The target is the bacterial large ribosomal subunit protein uL6.

Target sequence: MSRIGKNPIPVPENVKVNIANGFLSVKGPKGELALNYHPEMTVALKDNTIVVTRPSDSRTHKSLHGLTRSLIQNMVTGVVEGYSKQLEIQGVGYSVELRGKNLLLTLGYSHQILIEPPDGISFEVGRGNIITVSGIDKQIVGAVSAQIRSFRPPEPYKGKGIRYVGEMVHRKAGKTIKK

Starting minibinder sequence: NPMLRRLYRKVVEGTITNAEFWKLLTYLLDQDVTPETIETMRQFFEALEKKFGEDHYMTKFMKLLLEYFESQ

Here is the predicted structure of the unmutated complex.
Amino acid sequence: MSRIGKNPIPVPENVKVNIANGFLSVKGPKGELALNYHPEMTVALKDNTIVVTRPSDSRTHKSLHGLTRSLIQNMVTGVVEGYSKQLEIQGVGYSVELRGKNLLLTLGYSHQILIEPPDGISFEVGRGNIITVSGIDKQIVGAVSAQIRSFRPPEPYKGKGIRYVGEMVHRKAGKTIKK
Amino acid sequence: NPMLRRLYRKVVEGTITNAEFWKLLTYLLDQDVTPETIETMRQFFEALEKKFGEDHYMTKFMKLLLEYFESQ
């Protein structure tokens, strides 16, 4: 009955959609993305929307339906608007600079760290050691941002290190319990 | 859990099938939100990313599941 649900995905006119045999691709002004999806899900283009349909209301099918819809929505948004995340480096002696397209991080280790952007990702460096990671694939933008943060995550009291802009740095006061 | 250990090994070896992956995903979707479940999802995500890359559909679905559980 409600297997279509309330989740049609609008497709702007500048996005081209191809659907075949468990495979979806979307092409927009910023690039092209593709996805293999679960074979029990039905993905169709109807009236400038992508509609994902599940075969039943089972818990499993509802969950797969939601995950599939979320990934497709992210693809459409990504090829039109793109995604970005911002990171901020905090700490005396910590810095970042853009070396060509690469990031060069100074994080208090014995070596500097040079990061090349993967295909589809670009870096920008702004005032205050702000890094912007941009691309069309939401999950790759997230993964690259997390990798950068992992080189020196914020320490729990002063927040020195690399954090997402707007991230709350939690104190560790209850964390070191009975170990 | 012997099933999870077996499937994890198959991911690392690159021998996990589509059917086995969808079975894994649906099993994990049905679990309670606990630190242990989240850690299991993270281990699978990292193994999938290492073996198949960030662009692979298995990696994408596992990451989204992990993010959902972490947000609870």

All structures and effects on binding described here are computational predictions, not laboratory measurements.

## Mutant 1: K63->Q and L64->F

Together, K63->Q and L64->F appear to impair predicted binding. In the starting binder, the first baseline, both positions lie on helix 4, where L64 rests against target L67 and L71 and K63 grazes target Q139. The mutant cannot be placed reliably. Phenylalanine may crowd the target leucines, but the effects of the two substitutions cannot be separated, and neither is kept.

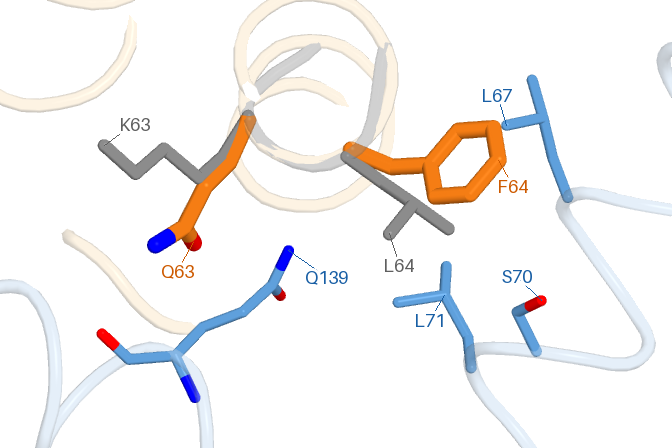
K63->Q and L64->F on the earlier pose, with old side chains gray, new ones orange and target L67, S70, L71 and Q139 blue. The close-ups each come from a single predicted structure, whose polar contacts are dashed; the discussion ignores those that don't recur across predictions.

## Mutant 2: F61->Y

Given F61->Y, the mutant is expected to far surpass the baseline in binding. On helix 4, F61 sits among target L35, Y37, L67, T68 and L71. Tyrosine preserves the packing against Y37, L67 and L71 while forming hydrogen bonds to T68 and the backbone of H38, so its hydroxyl probably satisfies polar groups in an otherwise hydrophobic pocket. Binder E54 also gains contact with target I140. This mutant becomes the baseline.

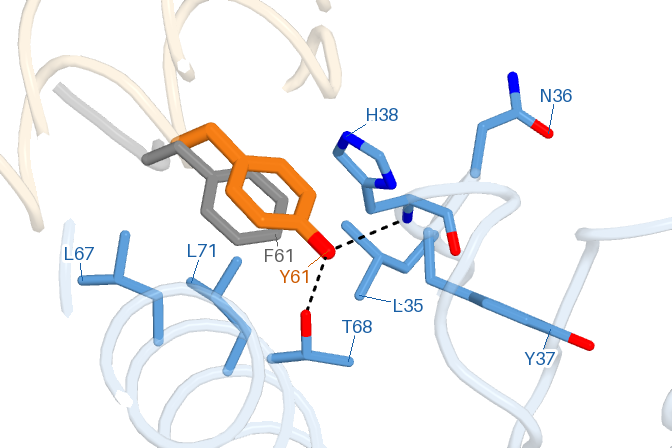
F61->Y among target Y37, H38, L67, T68 and L71.

## Mutant 3: W22->T

W22->T amounts to a large downgrade in predicted binding. The tryptophan, on helix 2, covers target Y37, H38 and P39, whereas the mutant has no dependable pose. Threonine is probably too small to replace the broad indole surface against this loop, and W22 stays.

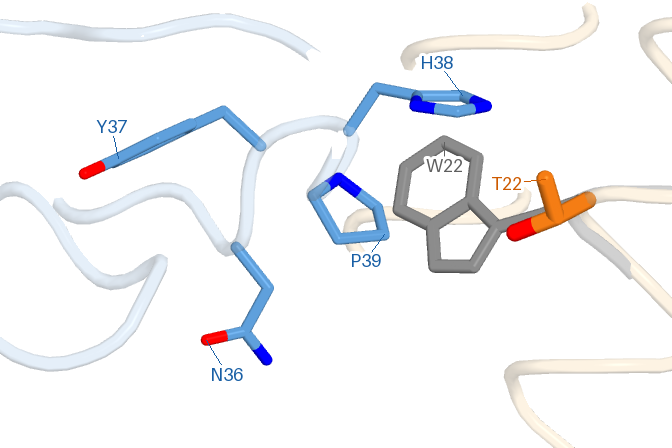
W22->T on the earlier pose, beside target Y37, H38 and P39.

## Mutant 4: K60->F

Against the baseline, the K60->F mutant ranks far lower for computed binding. From helix 4, K60 forms a salt bridge with target D137 and meets target Q139 through packing and a backbone hydrogen bond. No convincing complex emerges with phenylalanine, plausibly because a neutral ring cannot pair with the aspartate. K60 is retained.

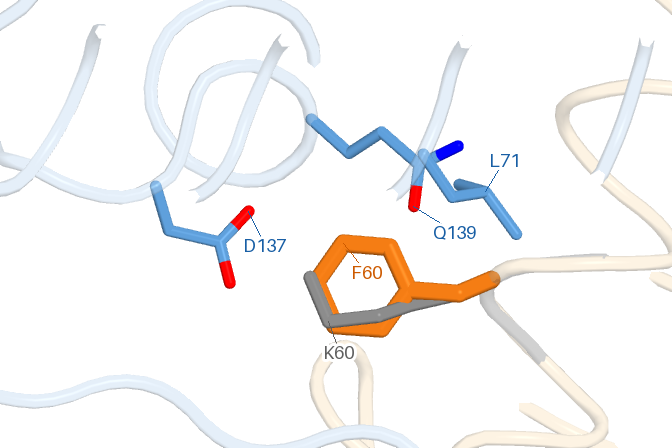
K60->F on the earlier pose, near target L71, D137 and Q139.

## Mutant 5: L29->P

The binder bearing L29->P is predicted to underperform the baseline severely. L29, on helix 2, lies against S63, L64 and L67 of a target helix, while the mutant's placement is uncertain. Proline likely both removes this packing and distorts helix 2, since it lacks a backbone amide hydrogen. The leucine remains.

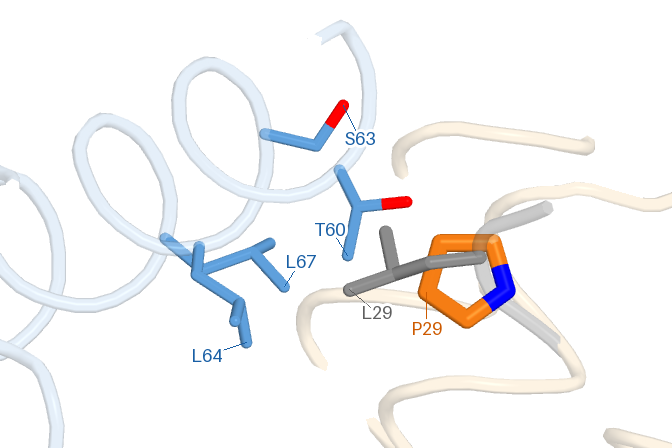
L29->P on the earlier pose, facing target S63, L64 and L67.

## Mutant 6: Y57->F

Y57->F is predicted to render the binder more potent than the baseline. Both rings pack from helix 4 against target N36, so the contacts do not explain the gain. The substitution is carried forward.

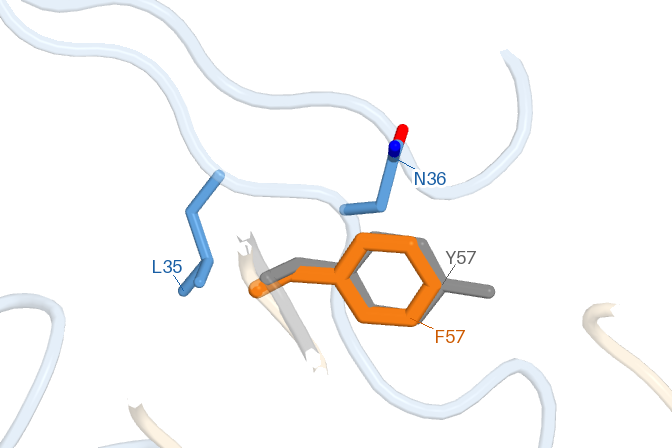
Y57->F beside target L35 and N36.

## Mutant 7: L65->Y

L65->Y appears to weaken modelled binding greatly. L65, on helix 4, only brushes target L67, yet tyrosine leaves the binder without a reliable pose. The larger ring may crowd the interface or disturb the binder's own packing. The baseline is unchanged.

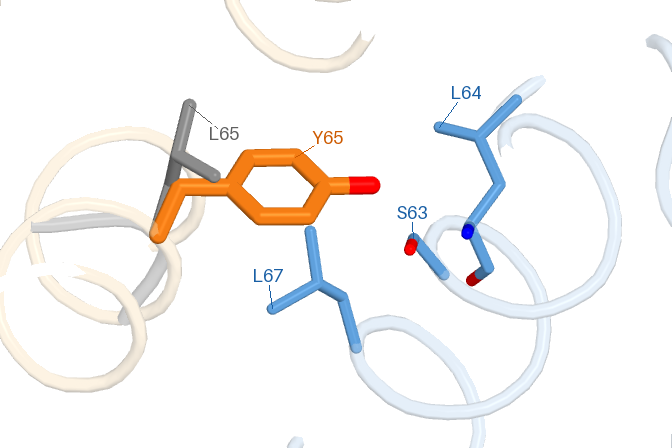
L65->Y on the earlier pose, near target S63, L64 and L67.

## Mutant 8: L65->A

Given L65->A, the mutant is expected to bind better than the baseline. Alanine makes the same marginal contact with target L67, but binder D30 gains a backbone hydrogen bond to target R59. Taken with the tyrosine result, this suggests that less bulk here lets the binder settle more favorably. A65 joins the baseline.

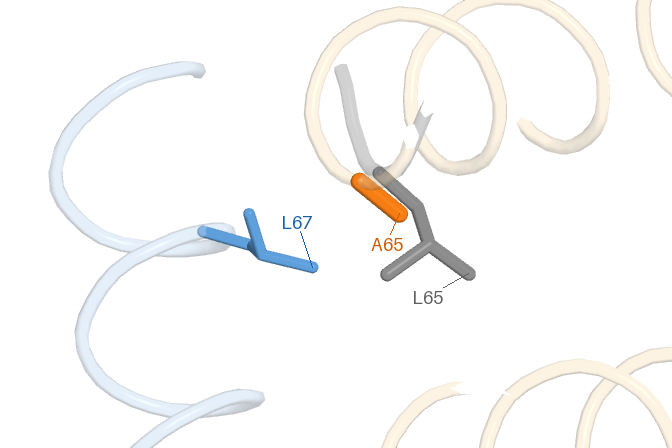
L65->A near target L67.

## Mutant 9: F57->Q

F57->Q represents a major setback for predicted binding. Where phenylalanine meets target N36, glutamine contacts target L71 and Q139 in a shifted pose. Binder T26 loses target T60, and binder L29 trades target S63 and L67 for T60. A new salt bridge from binder D55 to target K85 and packing of binder H56 against target Q139 do not compensate. The ring may help hold the binder in register, and F57 stays.

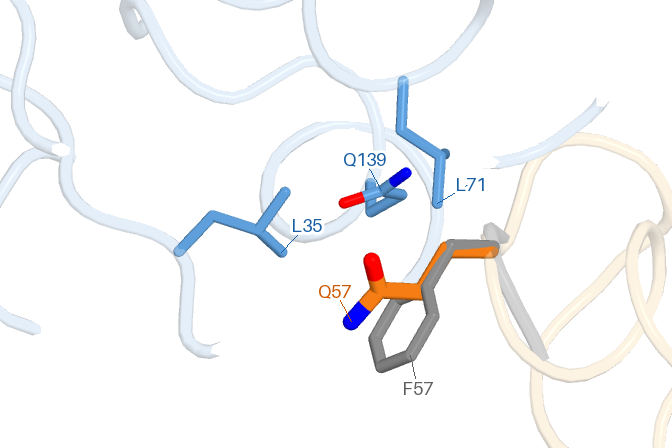
F57->Q with the old binder laid onto the new pose, near target L35, L71 and Q139.

## Mutant 10: D30->E

Compared with the baseline, the D30->E mutant ranks about equally for predicted binding. Both residues make a backbone hydrogen bond from helix 2 to target R59, so the extra methylene seems to add little. D30 is kept.

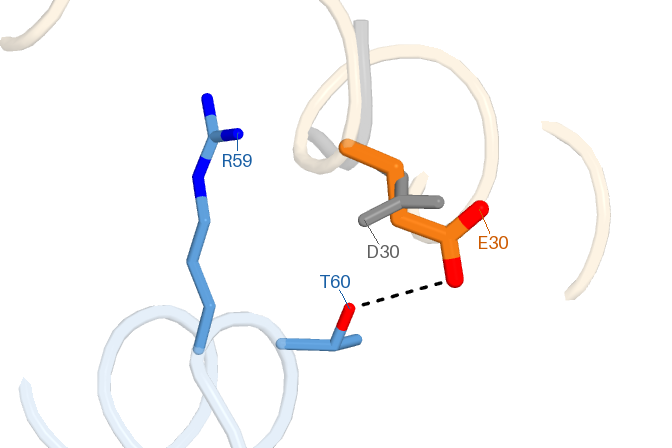
D30->E beside target R59 and T60.

## Mutant 11: E54->A and D55->G

The binder bearing E54->A and D55->G outperforms the baseline in modelled binding. In this binder loop, E54 contacts target A143, whereas A54 lies against target I140. Position 55 only skims target D137 and I140, before and after. Less negative charge near D137, a nonpolar partner for I140 or a more flexible turn could each help, though neither substitution can be credited alone. Both are carried forward.

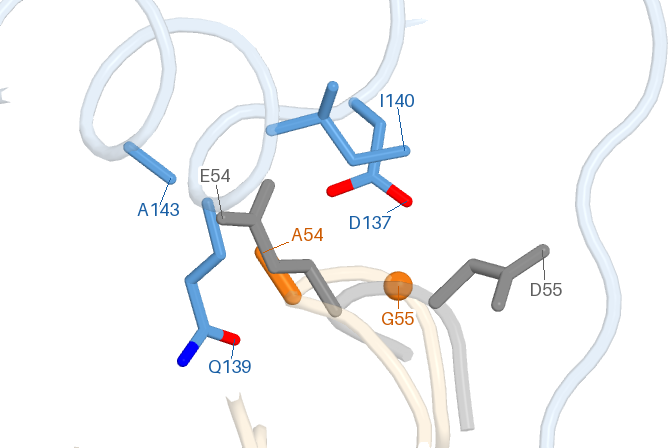
E54->A and D55->G near target D137, Q139, I140 and A143.

## Mutant 12: D30->P

D30->P is predicted to leave the binder about as potent as the baseline. D30 now has a hydrogen bond to target T60 as well as its backbone bond to target R59, while proline scarcely reaches either. These bonds therefore seem dispensable, and proline may be tolerated because helix 2 ends here. The baseline keeps D30.

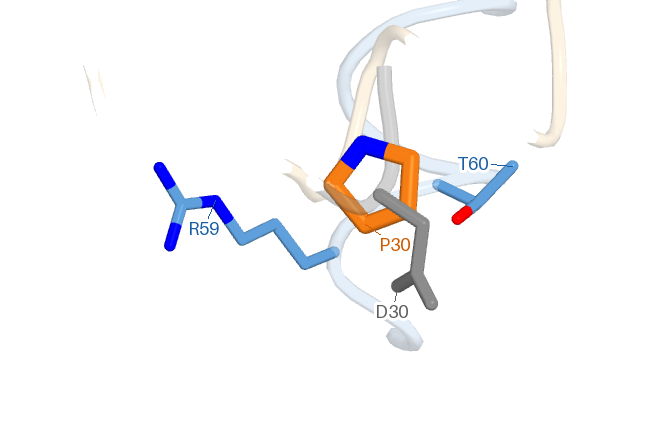
D30->P beside target R59 and T60.

## Mutant 13: T59->S

T59->S appears to have little effect on computed binding. Either residue on helix 4 makes only glancing contact with target Q139, so the methyl group probably contributes little. T59 remains.

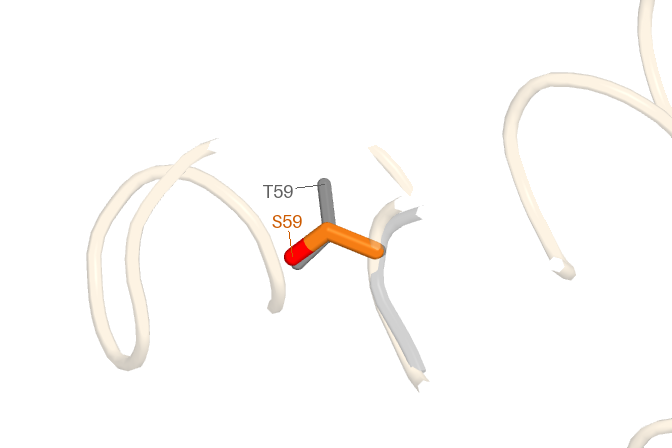
T59->S, with no target residue close enough to be drawn.

## Mutant 14: F57->Y

Given F57->Y, the mutant is expected to roughly equal the baseline in binding. Both rings again rest against target N36. The earlier advantage of phenylalanine may depend on context, including the since altered loop nearby, but the contacts do not settle this. F57 is retained.

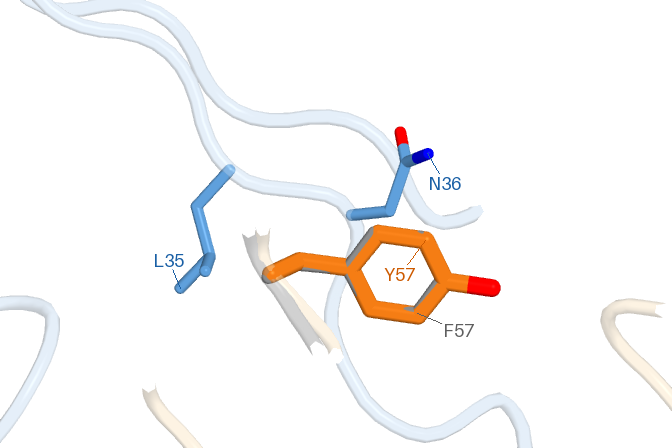
F57->Y beside target L35 and N36.

## Mutant 15: L64->K

L64->K is essentially neutral for predicted binding. Binder L64 contacts target S70 and L71. Lysine keeps both, adds packing against target L67 and a hydrogen bond to S70, and approaches the like charge of target K138. Its flexible aliphatic stem probably stands in for leucine, while repulsion may offset the new bond. The substitution is not adopted.

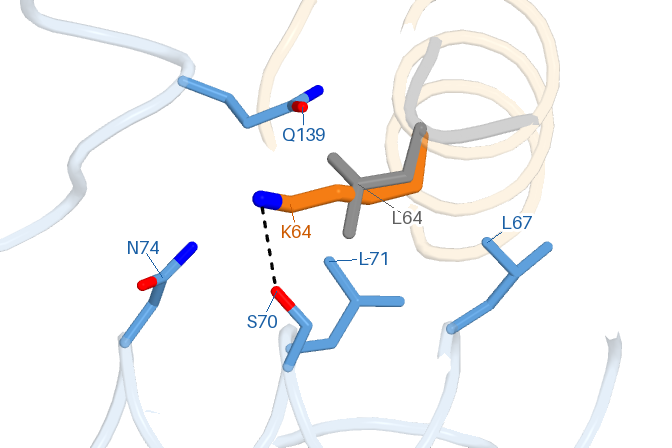
L64->K near target L67, S70 and L71.

## What the target favors

The best design is mutant 11, which carries E54->A, D55->G, Y57->F, F61->Y and L65->A and is predicted to bind far better than the start, with a confidently modelled interface.

Final sequence: NPMLRRLYRKVVEGTITNAEFWKLLTYLLDQDVTPETIETMRQFFEALEKKFGAGHFMTKYMKLALEYFESQ

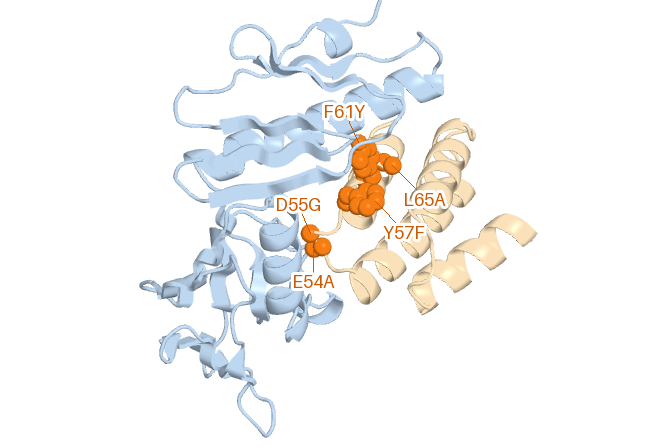
The final complex, with the target pale blue, the binder pale orange and side chains that differ from the start as orange spheres.

The predictions favor a binder that combines hydrophobic packing with a few well-placed polar groups. On helix 2, the large aromatic W22 covers target Y37 to P39, and the aliphatic L29 meets target S63, L64 and L67. On helix 4, Y61 supplies both a ring and hydrogen bonds to target H38 and T68, the cationic K60 pairs with target D137, and an aromatic residue at 57 rests against target N36.

A small residue is favored at binder position 65, as is the small, uncharged pair at 54 and 55, while positions 30, 59 and 64 tolerate the single substitutions tried. The predictions argue against shrinking W22, placing proline at 29, trading the ring at 57 for glutamine, replacing the charge at 60 with a ring, adding bulk at 65, or combining Q63 with F64.